Student: A glutamate on the target, an NmrA family NAD(P)-binding protein from Actinomycetes, meets both chains of this antibody Fv.

The target sequence is MWTIIKPGFFMENFRLDASYLLPRGVEGGIVSVLKPSTRLSLVAVHDIGVTVAAAVAEPARFHRVELELASDHLPMTAIAETLGRALGAPLTAPDMTEAEALAAGMPAYAGLSMELMNLAGQPARPEFARELGIPLTSFETWTRTGL

The starting Fv is VH: QVQLQESGPGLVKPSETLSLTCTVSGGSIKERGKRWGWIRQPPGKGLEWIGSIVFTGITFYNPSLKSRVTISVDTSKNQFSLKMNSMTAADTAVYYCARVSFGKSDKKPWRWYSYFDYWGQGTLVTVSS VL: QSALTQPPSVSGAPGQRVAISCTGSSANIGAGSSVHWYQQLPRTAPKLLIYGNSKRASGVPDRFSGSQSGTSASLVITGLQPEDEADYFCQSYDVSQKASVFGTGTKVTVL

A model of the two together, with the target as the first chain:
């Protein structure tokens, strides 16, 4: 018996203490090379744990399942709007070059993976986990407790 | 239009907890794009940001004070509050509440700045035995 | 330690120009954080004067102006008047602390 879980982009990357998407706090804005229209297959770390627990509890139901796990699927514009409502600030999705993002505090290792997301997207979708009966955390819900 | 008023005791004993409330009038604490902050000023000295809160309950604290400070909000009363534990004489100050507003940076389109556009009158809190 | 340093005092005669410096670091003004200025009359709360480096708050006369360059900012008062006698504080955001920070304050005396 085997199950493969392939999680998407961690919602926790947007935490202030992660120093990843908000490396200079809210006033520094969202810093990334992800384009405003780029859609992310977001996953809450909690939902990965719930998925693993379900697979262990019902091994026959999850046998030979390859799950592209996402909790939500949103463009950067909607991510910025939702994040801004939670943080009490008017955040926007940036359209910045890699040079601008590095100068604003983007980690040097992040640029290539983000440009690949711009070009190819991510395969995970919330519908896949829903078809297996897994409860999911929307990005908006996550921002109330996970930031 | 928006007005803020601090309330709470003016005298606190050493080691005890300060509790202050700020009442917002002439506007809603749920106003989008705003935060609600606490700032203090020791007599004859400068200003220190304590922390801020969004009406959703999300808080931001000065790292130097974070271990002793809790800010909370009661949207039904249009109020937010400060609790500060383990008070000492060094905490004697005028305590202000203020509204936080944001503006768009002129330098880069993804950057924002924040400032305090409306302030309460302030309330003196003395820590003495 | 204050992250933003101001001269303790400046003075001028009525009608003169005074300037107040606000010196920060690469973690705040030098990181591109905007500077804001507050006027505090004796025994009153601070009042917003300048925000976003150079924008005047509502009702603030145009003899008050702000600017920013490098790791520093400046507030200039031209045509100094007796009612300008007050304490002035700069404020910015420190990206390393992820905190709002205030300057040490400057007393303006009108001679």
């Amino acid at each position: 018996m085997w199950t493969i879980i392939k999680p998407g982009f961690f919602m926790e990357n947007f935490r202030l203490d992660a120093s990843y998407l908000l490396p200079r706090g809210v006033e520094g804005g969202i810093v990334s090379v992800l384009k405003p229209s780029t859609r992310l297959s977001l996953v809450a770390v909690h939902d990965i744990g719930v998925t693993v627990a379900a697979a262990v509890a019902e091994p026959a139901r999850f046998h030979r399942v390859e799950l592209e796990l996402a909790s939500d699927h949103l463009p950067m514009t909607a991510i910025a709007e939702t994040l801004g409502r939670a943080l009490g600030a008017p955040l926007t999705a940036p359209d910045m070059t890699e040079a601008e993002a590095l100068a604003a505090g983007m980690p040097a290792y992040a640029g290539l993976s983000m440009e690949l997301m711009n070009l190819a997207g991510q395969p995970a979708r919330p519908e896949f986990a829903r078809e297996l009966g897994i409860p999911l955390t929307s990005f908006e819900t996550w921002t109330r407790t996970g930031l | 239009q928006v007005q803020l008023q601090e309330s709470g005791p003016g005298l606190v004993k050493p080691s005890e907890t300060l509790s202050l409330t700020c009442t917002v009038s002439g506007g809603s604490i749920k106003e989008r794009g705003k935060r609600w902050g606490w700032i203090r000023q020791p007599p004859g000295k400068g200003l220190e940001w304590i922390g801020s809160i969004v009406f959703t309950g999300i808080t931001f604290y000065n790292p130097s004070l974070k271990s002793r400070v809790t800010i909370s909000v009661d949207t039904s009363k249009n109020q937010f509050s400060l609790k500060m534990n383990s008070m000492t004489a060094a905490d004697t100050a005028v305590y202000y509440c203020a509204r936080v507003s944001f503006g768009k940076s002129d330098k880069k389109p993804w950057r924002w700045y924040s400032y305090f556009d409306y302030w309460g009158q302030g309330t003196l809190v003395t820590v003495s035995s | 330690q204050s992250a933003l340093t101001q001269p303790p005092s400046v003075s001028g005669a009525p009608g003169q120009r005074v300037a107040i410096s606000c010196t920060g670091s690469s973690a705040n003004i030098g990181a591109g954080s905007s500077v804001h200025w507050y006027q505090q009359l004796p025994r009153t709360a601070p009042k917003l004067l300048i925000y976003g480096n150079s924008k005047r708050a509502s009702g603030v006369p145009d003899r008050f102006s702000g600017s920013q360059s490098g790791t520093s900012a400046s507030l200039v008062i031209t045509g100094l008047q007796p009612e300008d006698e007050a304490d002035y504080f700069c404020q910015s955001y420190d990206v390393s602390q992820k905190a709002s920070v205030f300057g040490t304050g400057t007393k303006v005396t009108v001679l």

What surrounds that glutamate?

Tutor: Numbering each chain sequentially, it is target E27. The site also takes in a helix ending at target L87 and the loop through P90 that follows. All structures and outcomes here are computed, not measured, and may be mistaken.

Student: Heavy-chain F102 rests on target A89 and P90, while Y113 only grazes target E27. What do F102L and Y113K do?

Tutor: They are predicted to destabilize the complex severely. No reliable pose emerges, so contacts cannot explain why, though losing aromatic surface may matter.

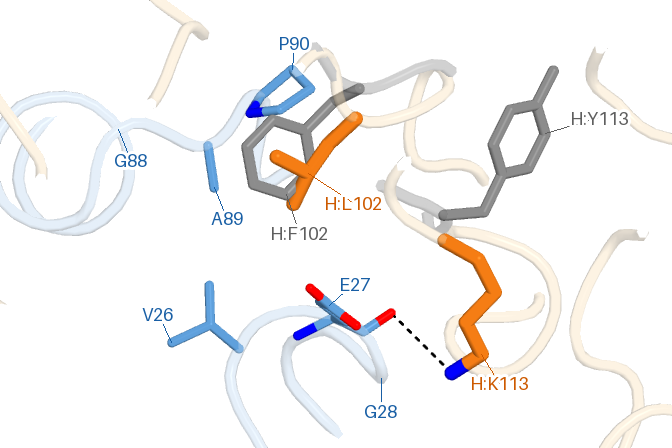
Heavy-chain F102L and Y113K near target E27, A89 and P90, with old side chains gray, new ones orange and target residues blue. Here and below, any dashes link polar atoms that lie close in one sampled model; the description keeps to bonds found in a majority of the models.

Student: What about heavy-chain W110Y with light-chain V95F? The tryptophan lies against target M96 and E100; the valine has no lasting contact.

Tutor: The pair is predicted to boost binding and becomes the parent sequence. The tyrosine covers target P94, D95 and M96 and hydrogen-bonds to the D95 backbone, while the phenylalanine reaches target R24 and E27. Either new fit could be responsible.

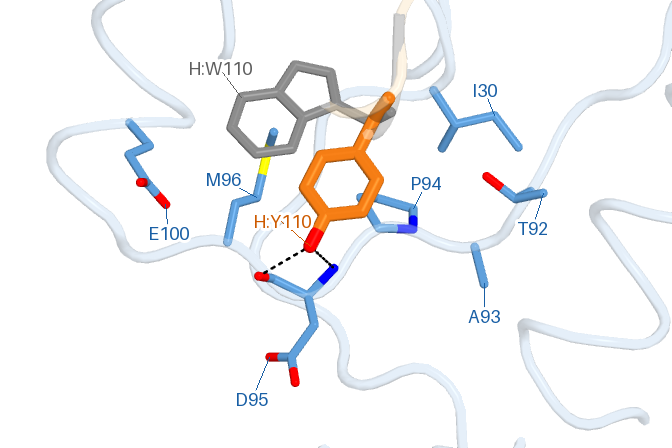
Heavy-chain W110Y beside target P94, D95 and M96.

Student: Suppose those rings, on target P94 to M96 and on R24 and E27, give way to heavy-chain Y110S and light-chain F95K.

Tutor: That is computed to be highly unfavorable, so the parent sequence stays. The serine merely brushes target G28, and the lysine finds no stable partner. Lost ring packing is the likely cost.

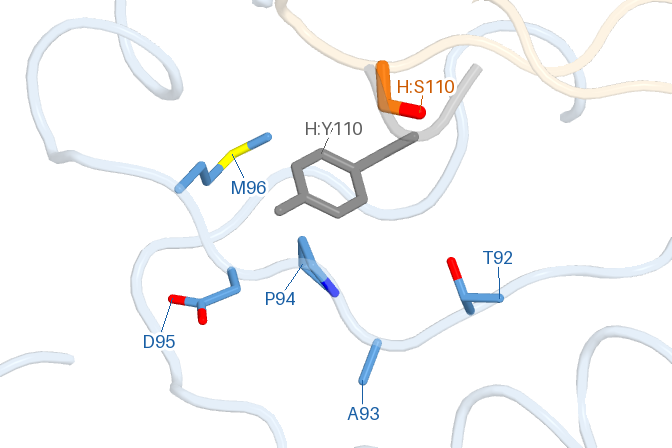
Heavy-chain Y110S with target residues T92 to M96.

Student: Heavy-chain K108 has no persistent contact, while W112 touches target P90 and L91 and forms a backbone hydrogen bond with target E27. How do K108F and W112A fare?

Tutor: They are expected to enhance affinity, and both enter the parent sequence. The alanine keeps the backbone bond and the P90 contact, and light-chain K98 now meets target R24 and G25. Less bulk may let the loops settle differently, but the phenylalanine, despite making no firm contact, could also contribute.

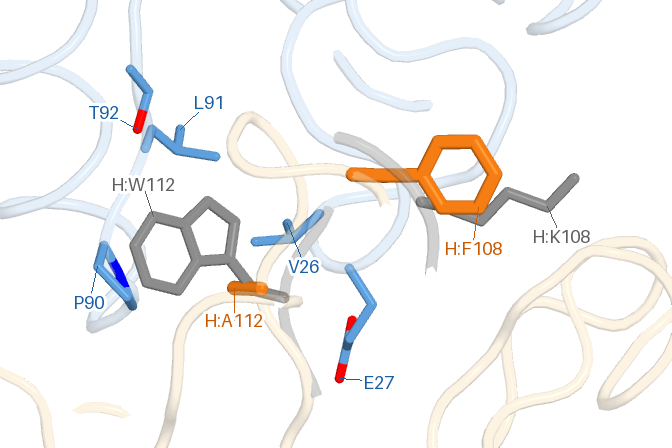
Heavy-chain W112A and K108F, with target E27, P90 and L91.

Student: And heavy-chain R35N with P109N? The arginine hydrogen-bonds to the target L87 backbone, and the proline skims target T92.

Tutor: This variant is predicted to diminish binding and is dropped. N109 still only skims T92. N35 touches target G88 but loses the hydrogen bond, probably because it is too short. Removing proline may also loosen the loop.

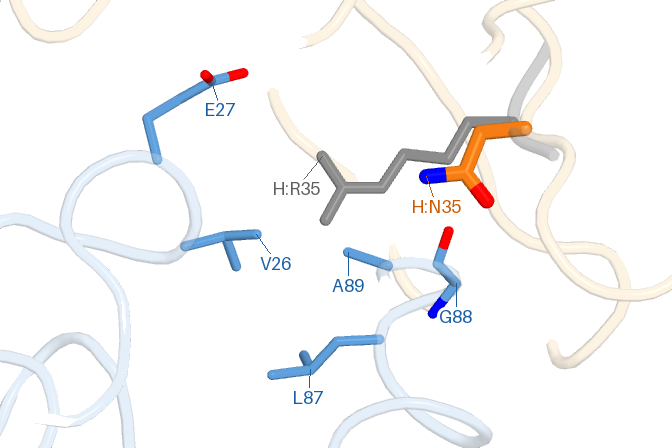
Heavy-chain R35N near target L87 and G88.

Student: Heavy-chain R111 sits on target G28, near the like charge of R24, and A112 meets target E27 and P90. What follows from R111L and A112W?

Tutor: The prediction is that they are damaging, so neither is kept. The leucine stays on G28, and the tryptophan spreads over target E27 and P90 to T92, but the light chain loses contacts with target R24, G25 and G28. Gains for one loop may cost another.

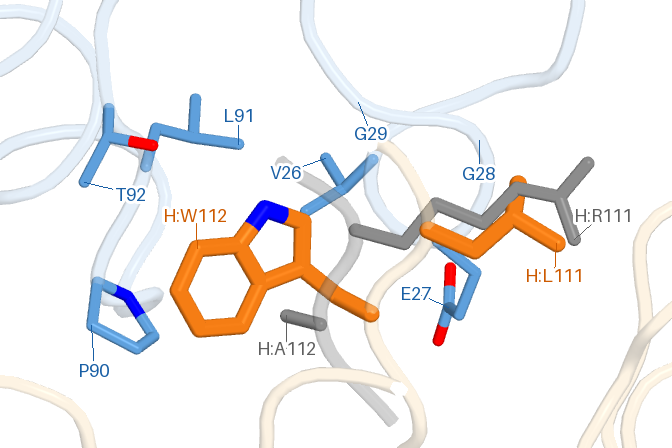
Heavy-chain A112W and R111L near target E27, G28 and P90.

Student: What if heavy-chain R111, on target G28, takes R111Q instead, alongside K104R, whose lysine hardly reaches target T92?

Tutor: Both are predicted to be tolerated, without a gain, and the parent sequence stands. The glutamine keeps the G28 contact, and R104 only grazes target P90 to T92. Apparently the charge near target R24 matters little.

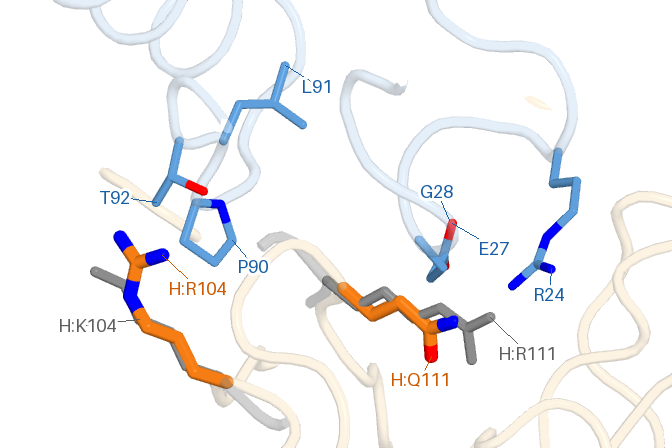
Heavy-chain R111Q and K104R near target R24, G28 and T92.

Student: How about heavy-chain R32G, F102Y and R111F? The original residues lie against target R85, A89 and P90, and G28, respectively.

Tutor: Together they are expected to reduce affinity sharply and are discarded. The tyrosine keeps its packing and hydrogen-bonds to target E27, but the glycine loses contact and F111 makes only glancing ones. Heavy-chain T56 and I58 also let go of target A86. A weaker hold on the helix may outweigh the new bond.

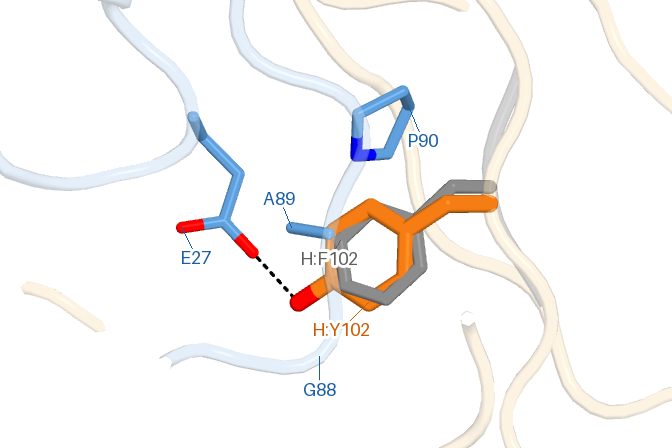
Heavy-chain F102Y with target E27, A89 and P90.

Student: Take heavy-chain R32 off target R85 with R32S, and pair it with A112W, where the alanine meets target E27 and P90. What then?

Tutor: Predicted binding is about unchanged, as is the parent sequence. The serine makes no steady contact; the tryptophan keeps the backbone bond and adds target L91. Unless the effects cancel, this arginine is dispensable here, and tryptophan alone may not explain the loss seen with R111L.

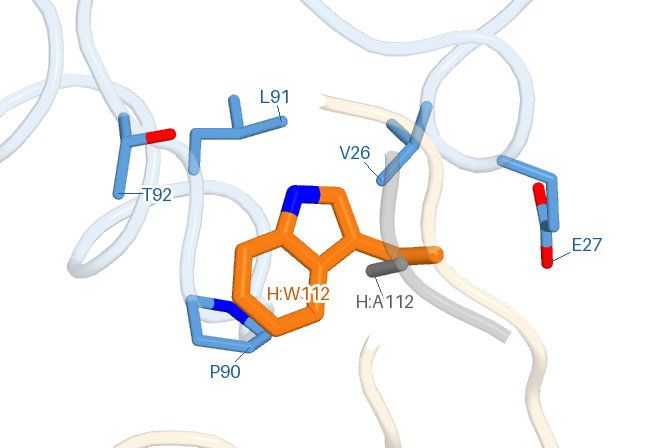
Heavy-chain A112W beside target E27, P90 and L91.

Student: Light-chain Y93 leans on target E27, and F95 on R24, E27 and G28. What happens with Y93S and F95K?

Tutor: They are computed to be neutral and are not adopted. The serine hydrogen-bonds to E27, while the lysine again has no partner. This hints that heavy-chain Y110S drove the earlier large loss, although the new bond could be compensating.

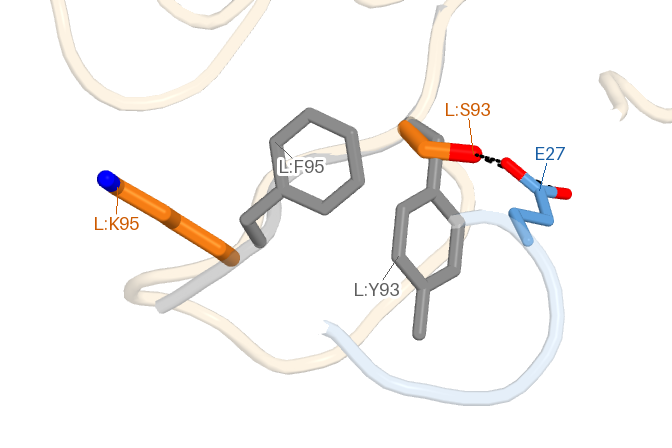
Light-chain F95K and Y93S near target E27, with the old binder overlaid on the new pose.

Student: Consider heavy-chain K34L and F60L with light-chain Y93K. The lysine grazes target G88, the phenylalanine touches target L16 and V26, and the tyrosine touches target E27.

Tutor: This set is predicted to be tolerated but no better, so the parent sequence remains. K93 forms a salt bridge with E27, while both leucines barely reach the target. The charge pairing may just offset weaker packing.

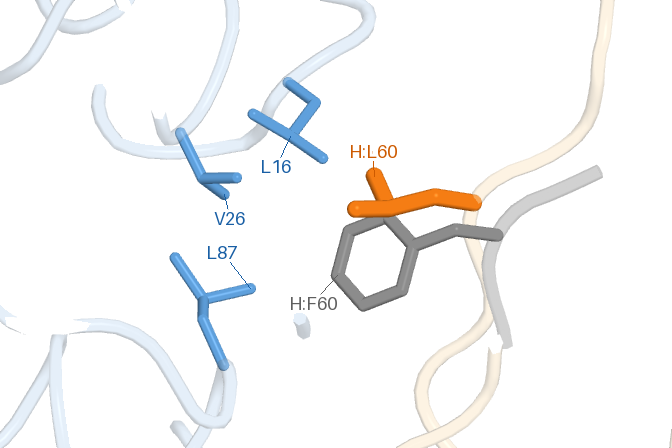
Heavy-chain F60L near target L16, V26 and L87.

Student: What of heavy-chain G33N and V100Q with light-chain S100L? The glycine brushes target G88, and the others have no regular contact.

Tutor: They are predicted to stabilize the complex, and all join the parent sequence. N33 settles against target P90, and heavy-chain R32 gains a salt bridge with target E81, although heavy-chain A112 and S114 lose their hydrogen bonds to target E27. Closer contact around the helix may help. Q100 and L100 still lack steady contacts, so any effect of theirs is probably indirect.

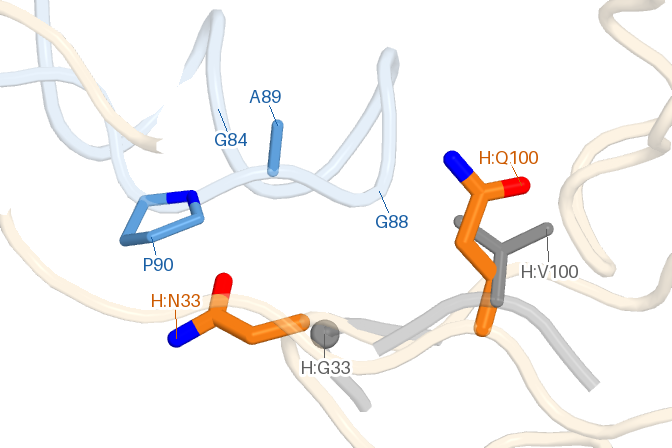
Heavy-chain G33N and V100Q, with target G88, A89 and P90.

Student: Heavy-chain N33 touches target P90, V54 touches L87 and G88, and I58 touches A86, L87 and L147. How do N33M, V54Y and I58Y compare?

Tutor: They are computed to be unfavorable and are left behind. The methionine spans target G88 to P90, Y54 hydrogen-bonds to the target R85 backbone, and Y58 reaches target L16. But heavy-chain R32 loses its salt bridge, perhaps because the added bulk shifts the fit against the helix.

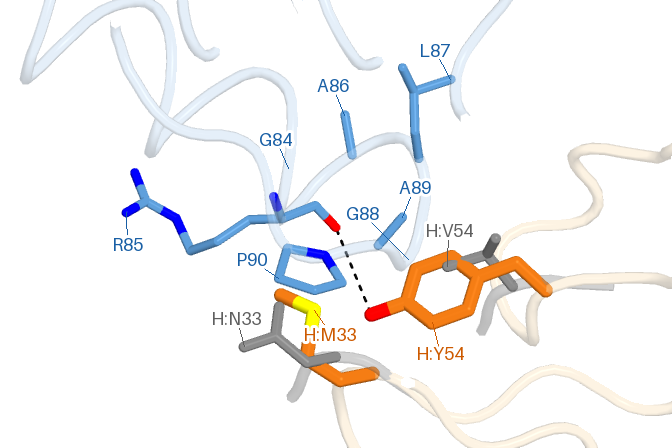
Heavy-chain V54Y and N33M along target G84 to P90.

Student: And heavy-chain K34S, F60G and R111Y? At present those positions graze target G88, rest on V26 and rest on G28, respectively.

Tutor: Binding is predicted to diminish greatly, so the parent sequence holds. The serine makes a backbone hydrogen bond with G88, and the tyrosine bonds to target R24. However, the glycine leaves V26 uncovered, and the salt bridge to target E81 disappears. Those losses may outweigh the new bonds.

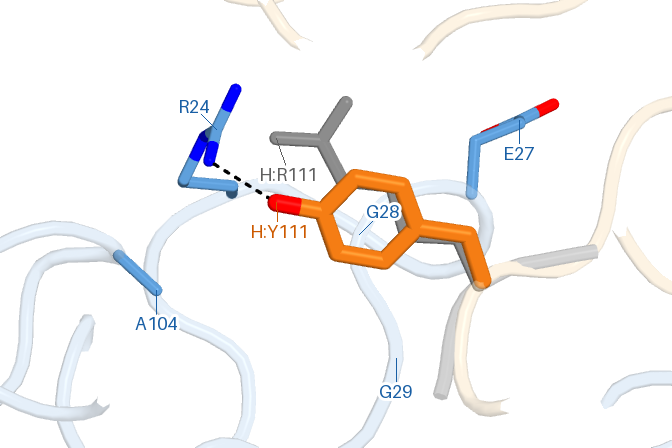
Heavy-chain R111Y near target R24, E27 and G28.

Student: Heavy-chain R32 pairs with target E81, Y110 covers target M96 and A104, and A112 touches target P90. What do R32K, Y110M and A112H bring?

Tutor: They are expected to reduce affinity and are rejected. The pose changes: the lysine loses contact, the methionine moves to target L16 and L147, and the histidine meets target V26 and the L87 backbone. That rearrangement prevents blaming any one mutation.

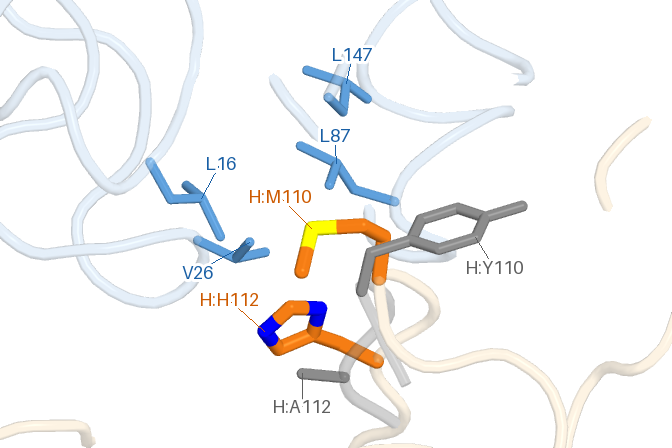
Heavy-chain Y110M and A112H near target L16, V26, L87 and L147, with the old binder overlaid on the new pose.

Student: Which design comes out best?

Tutor: The one carrying heavy-chain G33N, V100Q, K108F, W110Y and W112A with light-chain V95F and S100L. It is predicted to bind far better than the start, with a confidently modelled interface.

Its sequence is VH: QVQLQESGPGLVKPSETLSLTCTVSGGSIKERNKRWGWIRQPPGKGLEWIGSIVFTGITFYNPSLKSRVTISVDTSKNQFSLKMNSMTAADTAVYYCARQSFGKSDKFPYRAYSYFDYWGQGTLVTVSS VL: QSALTQPPSVSGAPGQRVAISCTGSSANIGAGSSVHWYQQLPRTAPKLLIYGNSKRASGVPDRFSGSQSGTSASLVITGLQPEDEADYFCQSYDFSQKALVFGTGTKVTVL

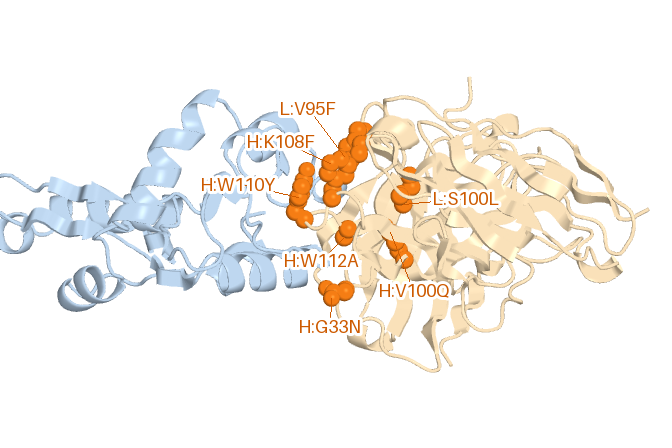
The final complex, with the target pale blue, the binder pale orange and side chains that differ from the start as orange spheres.

Student: So what does this target want from a binder?

Tutor: The predictions favor close coverage of target A86 to P90. On the heavy chain, that means compact hydrophobic V54 and I58, an aromatic F102, N33 and A112 against the proline, and R35 and T56 bonding to the target backbone. They also favor heavy-chain Y110 on target M96, a hydrophobic heavy-chain residue 60 by V26, and perhaps heavy-chain R32 near E81. Target E27 accepts aromatic, small polar or positive partners at light-chain 93.

Since mutations always came in groups, the cautions are inferences. On the heavy chain, they argue against shortening R35, stripping 60 or 110 to tiny side chains, crowding the helix, and placing large hydrophobic or aromatic residues at 111. An added hydrogen bond does not guarantee better predicted binding when existing packing is lost.